Biochemist: The target is a copper(I)-binding protein from Janthinobacterium: MKTWILAGTLGVCALLANAQTLPDSQTVTIPGGRLHAIELPAHRHLMTAQEFAPFRGGYELANGQVLHLRNAGSIGAFMYARIDDQEEHRIVASSRDTFVALDRQLAMRIDLRDDGSVGGEVLMQVPAEKLANGDLVPAHVQNMGLASR

The starting minibinder is: DLDDELDRLDERDFRRRHGRRLGRYRRLYQRLLNDPAFQRFFLRNLDRFHDFYQRLERRFRPEGARYMFYYIVIKEFLRARAA

Predicted complex (target, then binder):
Amino acid sequence: MKTWILAGTLGVCALLANAQTLPDSQTVTIPGGRLHAIELPAHRHLMTAQEFAPFRGGYELANGQVLHLRNAGSIGAFMYARIDDQEEHRIVASSRDTFVALDRQLAMRIDLRDDGSVGGEVLMQVPAEKLANGDLVPAHVQNMGLASR
Amino acid sequence: DLDDELDRLDERDFRRRHGRRLGRYRRLYQRLLNDPAFQRFFLRNLDRFHDFYQRLERRFRPEGARYMFYYIVIKEFLRARAA
Repeated sequence: MKTWILAGTLGVCALLANAQTLPDSQTVTIPGGRLHAIELPAHRHLMTAQEFAPFRGGYELANGQVLHLRNAGSIGAFMYARIDDQEEHRIVASSRDTFVALDRQLAMRIDLRDDGSVGGEVLMQVPAEKLANGDLVPAHVQNMGLASR
Repeated sequence: DLDDELDRLDERDFRRRHGRRLGRYRRLYQRLLNDPAFQRFFLRNLDRFHDFYQRLERRFRPEGARYMFYYIVIKEFLRARAA
């Protein structure tokens, strides 16, 4: 009778979390460095050309790379972001100062301050990397601040 | 249907039929960008209109592509309101 009850208890645990059935599961967690996912906004903000104009141009990132923002012609609502000379990403606005790439590779919040300085941050999806010694670095999201404009 | 609209567009024919009204289409489009009903309509169709505009830019000169975009998007909005 006890043996069958224990088997039933294990079955319930498996239903709640299949991860508990990993006998050699090594918890590869990053408790203080949670993985950040770049998510598409639930609600998009329509940017006019006038609204987007102050955001256009280049921004120096904390890592020394340059973020470039542009819009298609004078439409305004069709916006793009690029890091250095890499491929452009189509971006959409989630608010008046927050943008997310549709391919989920970039997100940014750009705080254009009254004194002409720039605040905010950029999130970048970093792909998994195989090091020269064969070790794998898993994919993750890098967060970095805007340094200057 | 934006595919049908794109298939029927010709730059010389468009200028012949609409050339005197291009400034009107641009100004109306710009005013509609401040209209909440148009904003909701445009956002519902944002990806469709982005794809349509890119296809216009591949086929036509930039000025022509912009005015065709204004005209077709305004027409689509008016159709959506009438339905």

Structural biologist: All the structures and binding effects we discuss are computed predictions, not experimental measurements.

Biochemist: The first trial changes binder leucine 43, which rests against target Arg44 and Leu46, to aspartate. How does it stack up against the start?

Structural biologist: Far behind in predicted binding, with no reliable placement on the target. A short, charged side chain probably cannot replace leucine's nonpolar packing.

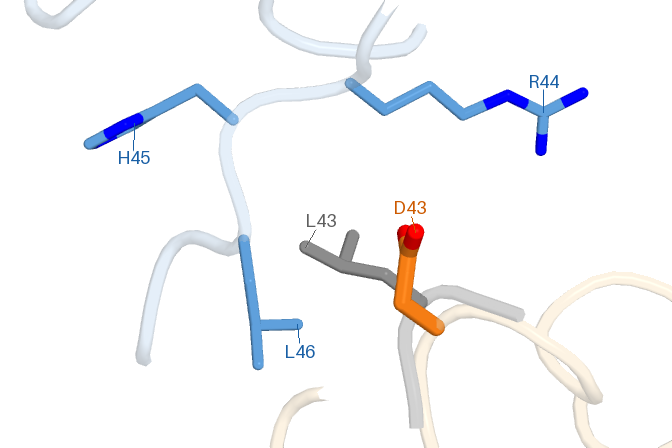
Leucine 43 to aspartate, with the old side chain gray, the new one orange, and target Arg44, His45 and Leu46 blue. Throughout, dashed lines are the polar contacts of just the one model drawn; only those that persist from model to model count as bonds in the text.

Biochemist: Binder Tyr53 touches target Ala72, Ile75 and Phe78. Say we change tyrosine 53 to threonine. Gain, loss, or no real difference?

Structural biologist: A large predicted loss. The binding arrangement becomes uncertain, likely because threonine is too small to cover that hydrophobic patch.

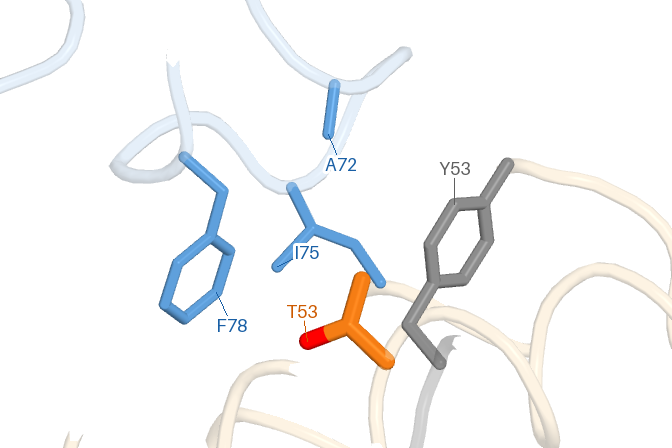
Tyrosine 53 to threonine, beside target Ala72, Ile75 and Phe78.

Biochemist: Binder Leu46 contacts target Arg44 and Phe78, while binder His50 touches target Phe78 and Arg90 and hydrogen-bonds to Tyr80. Does changing leucine 46 to tyrosine and histidine 50 to arginine weaken or strengthen association?

Structural biologist: It is predicted to weaken it greatly. No dependable complex emerges. The larger side chains may crowd the area around target Phe78, but their effects cannot be separated.

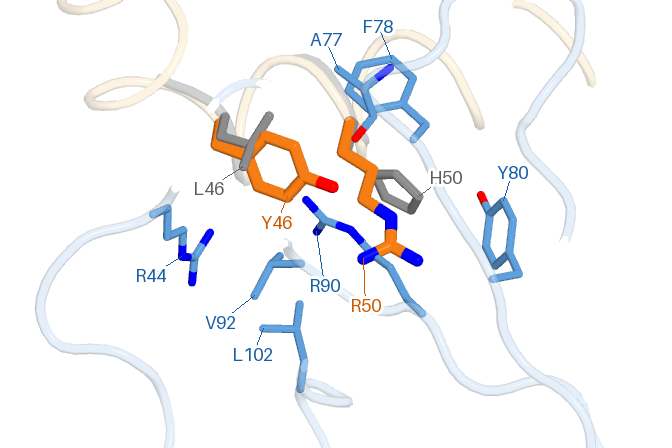
Leucine 46 to tyrosine and histidine 50 to arginine, overlaid on the earlier design's pose near target Arg44, Phe78, Tyr80 and Arg90.

Biochemist: Does changing only histidine 50 to asparagine, beside target Phe78, Tyr80 and Arg90, hurt binding?

Structural biologist: Yes, badly, in the prediction, and the binder's position is unresolved. Asparagine can hydrogen-bond too, so the shape and reach of histidine's ring may be what matters.

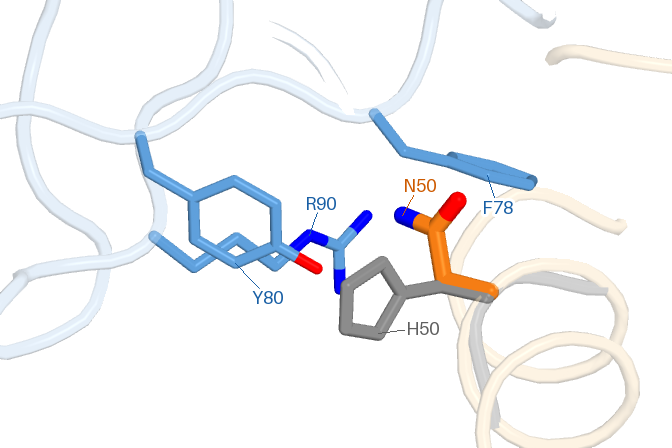
Histidine 50 to asparagine, overlaid on the earlier design's pose near target Phe78, Tyr80 and Arg90.

Biochemist: Binder Asn34 has no consistent target contact, and Arg66 only grazes target Ser74. Summarise the consequence of asparagine 34 to arginine with arginine 66 to glutamate.

Structural biologist: Enhanced predicted binding, so both carry forward. Glu66 lies against target Gly73 and hydrogen-bonds to the Ser74 backbone, and binder His50 gains packing against target Tyr80. Arg34 makes no lasting contact. A carboxylate plausibly suits that loop's backbone, though neither change is tested alone.

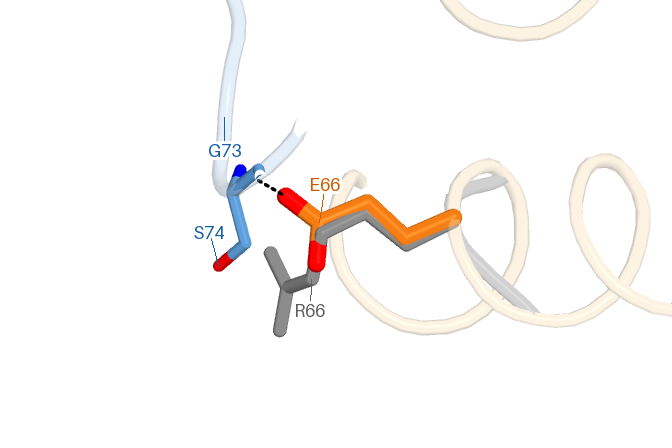
Arginine 66 to glutamate near target Gly73 and Ser74, with the earlier binder overlaid on the variant's pose.

Biochemist: Binder Leu33 touches target Leu46 and Thr48, and binder Gln39 touches that same leucine. How does leucine 33 to aspartate with glutamine 39 to arginine compare with the best design so far?

Structural biologist: Ahead of it, as modelled, and both are kept. Asp33 touches only target Thr48. Arg39 maintains the packing against target Leu46 and adds a hydrogen bond to its backbone, which may anchor that loop.

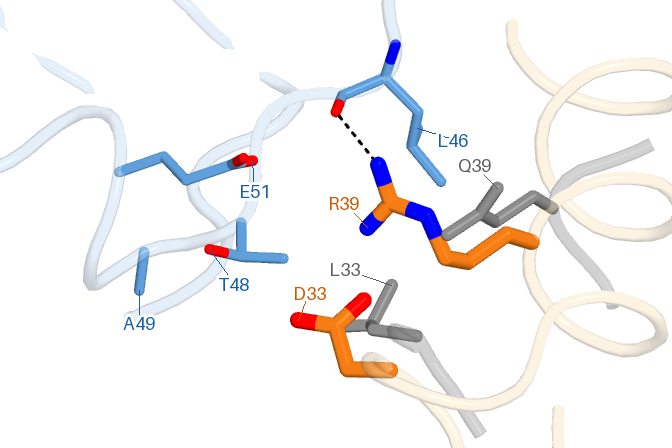
Leucine 33 to aspartate and glutamine 39 to arginine, near target Leu46 and Thr48.

Biochemist: Say we return aspartate 33 to leucine, where it meets target Thr48. Gain, loss, or neither?

Structural biologist: A predicted gain, giving the best design so far. Leu33 still meets target Thr48, perhaps suiting its methyl group better, and binder Leu46 picks up contact with target Arg44. Only Arg39 now differs from the design of two trials ago, so it earns the credit for the previous gain.

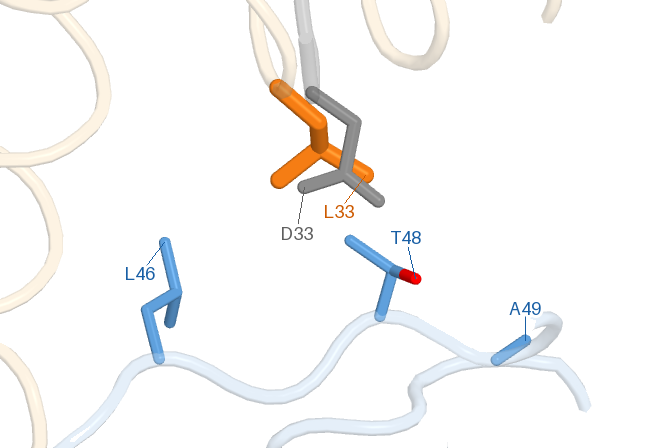
Aspartate 33 to leucine, beside target Leu46, Thr48 and Ala49.

Biochemist: Binder Leu46 contacts target Arg44 and Phe78, and binder Asp47 forms salt bridges with target Arg44 and Arg90. Does leucine 46 to tyrosine with aspartate 47 to arginine weaken or strengthen association?

Structural biologist: It weakens the modelled association sharply. The binder shifts, Tyr46 meets target Phe78 and Val92, and Arg47 sits near target Arg90. Binder Arg39 loses its backbone hydrogen bond. Repulsion between like charges probably contributes, as may tyrosine's bulk.

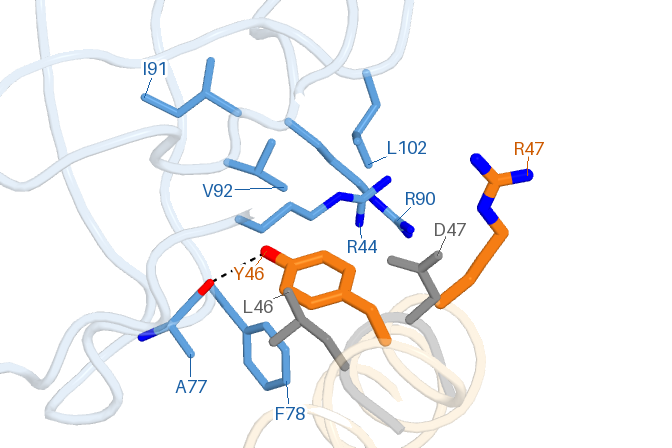
Leucine 46 to tyrosine and aspartate 47 to arginine, near target Arg44, Phe78, Arg90 and Val92.

Biochemist: Binder Phe42 touches target Leu46 and Phe78, and binder Leu43 touches target Arg44 and Leu46. Does phenylalanine 42 to tryptophan with leucine 43 to glutamine hurt?

Structural biologist: Yes, predicted binding suffers greatly. Trp42 additionally reaches target Ile75 and Ala77, while Gln43 trades packing for a hydrogen bond to the target's Arg44 backbone. Binder Arg39 loses its hydrogen bond and binder Leu46 its contact with target Arg44, suggesting a poorer fit along that loop.

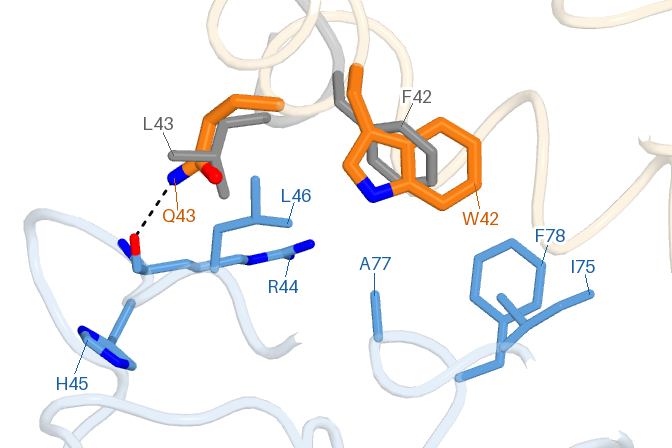
Phenylalanine 42 to tryptophan and leucine 43 to glutamine, near target Arg44, Leu46, Ile75 and Phe78.

Biochemist: Summarise the effect of aspartate 47 to tryptophan, at the position bridging target Arg44 and Arg90.

Structural biologist: Greatly reduced predicted binding, without a trustworthy docking arrangement. A bulky neutral ring cannot form those salt bridges and may not fit.

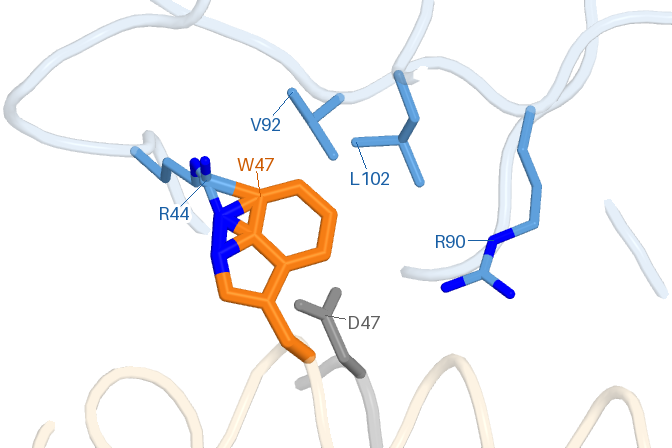
Aspartate 47 to tryptophan, beside target Arg44, Arg90, Val92 and Leu102.

Biochemist: How does aspartate 47 to asparagine, facing the same arginines, stack up against the best design so far?

Structural biologist: Far behind, by prediction. Asn47 hydrogen-bonds to target Arg90, but both salt bridges disappear. Binder Phe42 gains contact with target Ala77, while binder Leu46 loses target Arg44. Since asparagine nearly matches aspartate in size, charge looks decisive.

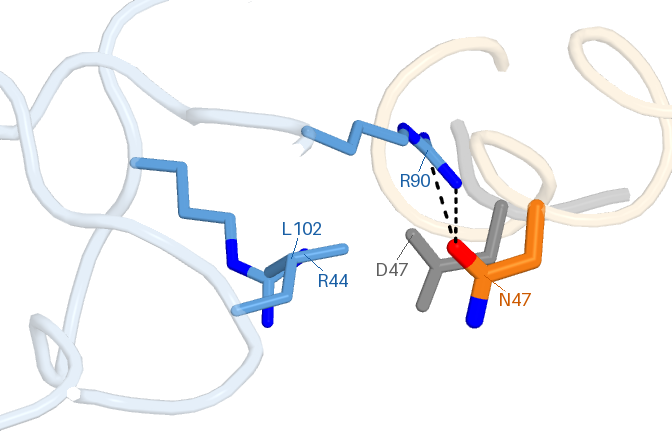
Aspartate 47 to asparagine, beside target Arg44, Arg90 and Leu102.

Biochemist: Say we put leucine 46 to tyrosine and histidine 50 to arginine into the best design so far. Together the old residues touch target Arg44, Phe78, Tyr80 and Arg90. Gain, loss, or neither?

Structural biologist: A large computed loss, again with no clear binding mode. The changes adopted elsewhere apparently cannot compensate for this pair.

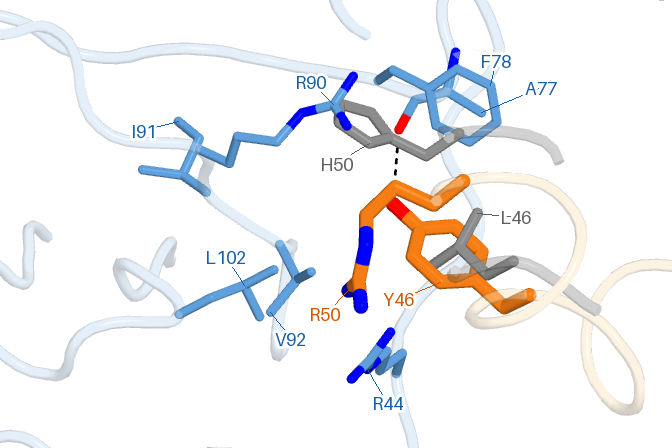
Leucine 46 to tyrosine and histidine 50 to arginine, near target Arg44, Phe78 and Arg90.

Biochemist: Binder Leu46 meets target Arg44 and Phe78, and binder Tyr53 covers target Ala72, Ile75 and Phe78. Does leucine 46 to isoleucine with tyrosine 53 to glutamate weaken or strengthen association?

Structural biologist: It is expected to weaken it severely, and the binder cannot be placed reliably. Losing the ring over a hydrophobic patch is a plausible cause, as with threonine, but isoleucine may contribute.

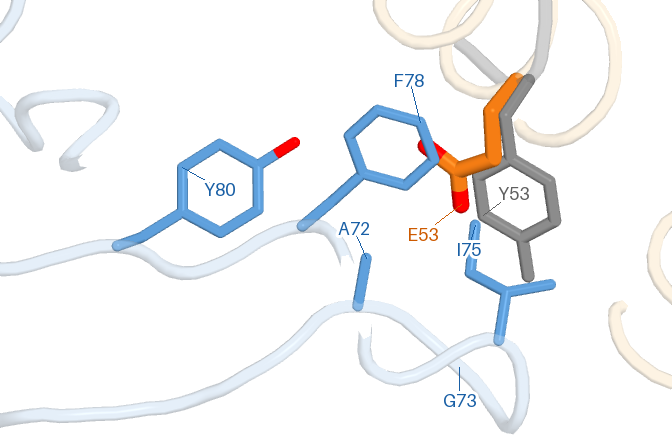
Tyrosine 53 to glutamate, near target Ala72, Ile75 and Phe78.

Biochemist: Binder Phe42 contacts target Leu46 and Phe78, and binder Glu66 hydrogen-bonds to the target's Ser74 backbone. Does phenylalanine 42 to asparagine with glutamate 66 to histidine hurt?

Structural biologist: Yes, it hurts predicted binding. Asn42 retains only target Leu46, and His66 rests on target Gly73 and Ile75 without the backbone bond. Binder Tyr70 gains a hydrogen bond to target Ser74, which seemingly cannot offset the combined losses.

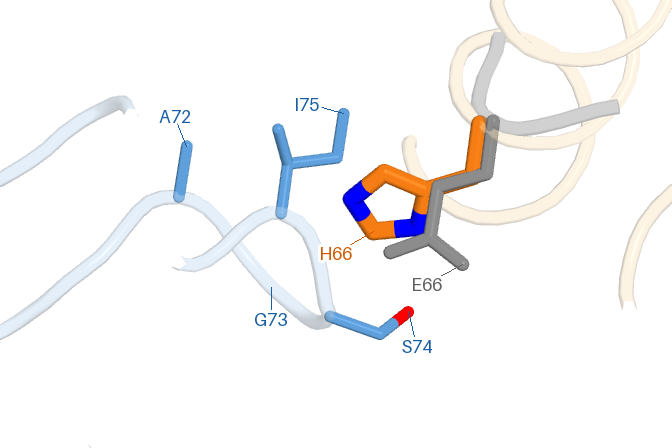
Glutamate 66 to histidine, near target Gly73, Ser74 and Ile75.

Biochemist: Binder Leu33 touches target Thr48, and binder Arg39 holds target Leu46 by packing and a backbone hydrogen bond. Summarise leucine 33 to valine with arginine 39 to alanine.

Structural biologist: Reduced computed binding. Val33 touches target Leu46 and Thr48, while Ala39 touches that leucine without the hydrogen bond. Binder Phe42 gains target Ala77, but binder Leu46 and Asp47 both lose their interactions with target Arg44. That fits an anchoring role for Arg39, although valine's share is unknown.

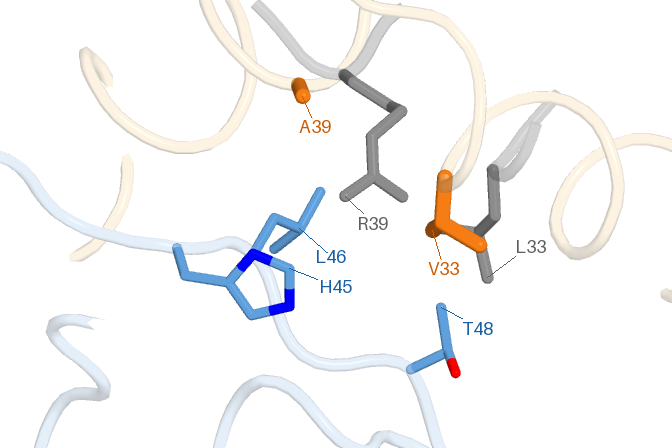
Leucine 33 to valine and arginine 39 to alanine, near target His45, Leu46 and Thr48.

Biochemist: How does aspartate 47 to glutamate, at the salt bridges to target Arg44 and Arg90, compare with the best design so far?

Structural biologist: Behind it in the prediction, though less so than the neutral replacements. Both bridges survive, and binder His50 gains a hydrogen bond to target Arg90, but binder Leu46 loses contact with target Arg44. The extra length may disturb nearby packing.

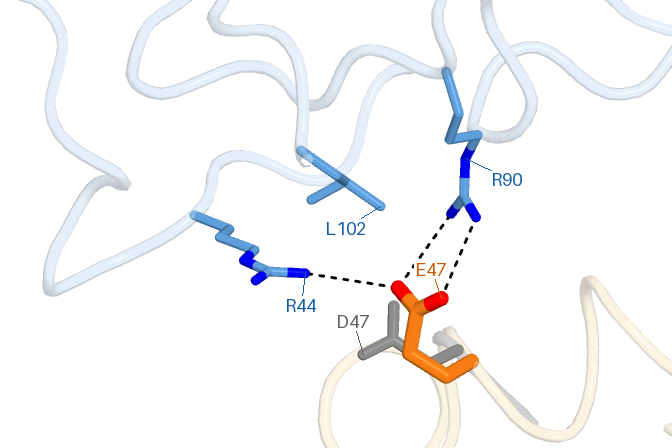
Aspartate 47 to glutamate, beside target Arg44, Arg90 and Leu102.

Biochemist: Say we change only phenylalanine 42 to tryptophan, against target Leu46 and Phe78. Gain, loss, or neither?

Structural biologist: A predicted loss. Trp42 keeps both contacts and adds target Ile75 and Ala77, so the contacts don't explain it. The loss is larger when leucine 43 to glutamine accompanies it, suggesting that glutamine does harm of its own.

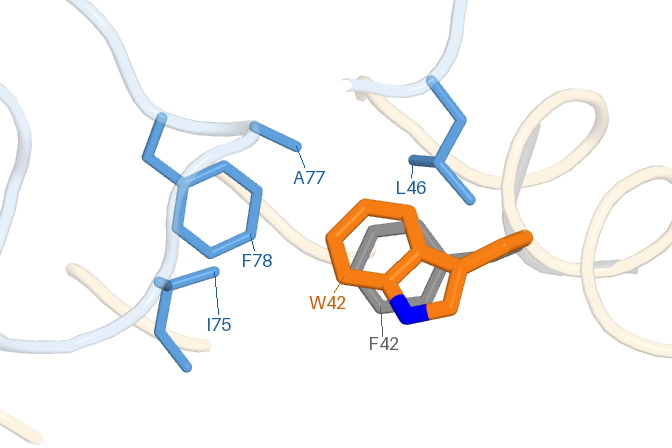
Phenylalanine 42 to tryptophan, beside target Leu46, Ile75, Ala77 and Phe78.

Biochemist: Which design ranks highest overall?

Structural biologist: The one combining asparagine 34 to arginine, glutamine 39 to arginine and arginine 66 to glutamate. It is predicted to bind far better than the start, with a confidently modelled interface.

Its sequence is: DLDDELDRLDERDFRRRHGRRLGRYRRLYQRLLRDPAFRRFFLRNLDRFHDFYQRLERRFRPEGAEYMFYYIVIKEFLRARAA

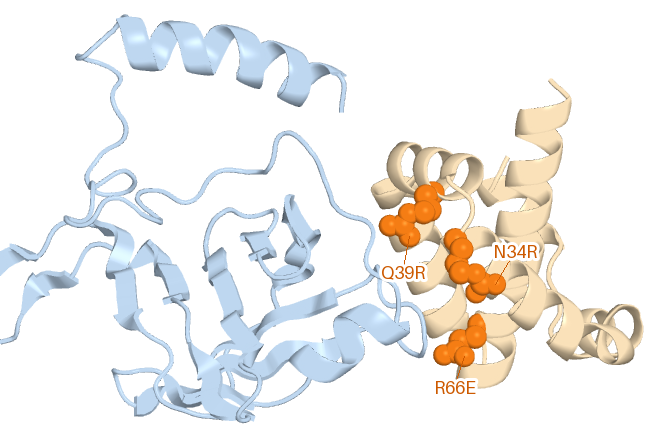
The final complex, with the target pale blue, the binder pale orange, and side chains that differ from the start as orange spheres.

Biochemist: What does this target want from a binder?

Structural biologist: The predictions favor a hydrophobic face over target Leu46, Ile75 and Phe78. The binder's third helix supplies most of it through phenylalanine at 42, leucines at 43 and 46, and tyrosine at 53, although position 46 is never varied alone. Binder Phe69 and Tyr70 extend that face but are untested, and at 33 leucine is preferred to aspartate beside target Thr48.

They also favor closely matched polar groups on the binder: a short, negative aspartate at 47 for target Arg44 and Arg90, histidine at 50 for target Tyr80, and arginine at 39 for the target's Leu46 backbone. Glutamate at 66 reaches the target's Ser74 backbone, though its gain appears only alongside binder Arg34.

They disfavor neutralising, reversing or lengthening the acid at 47, putting small or polar side chains into the hydrophobic face, and enlarging 42 to tryptophan, where extra contacts come with weaker predicted binding.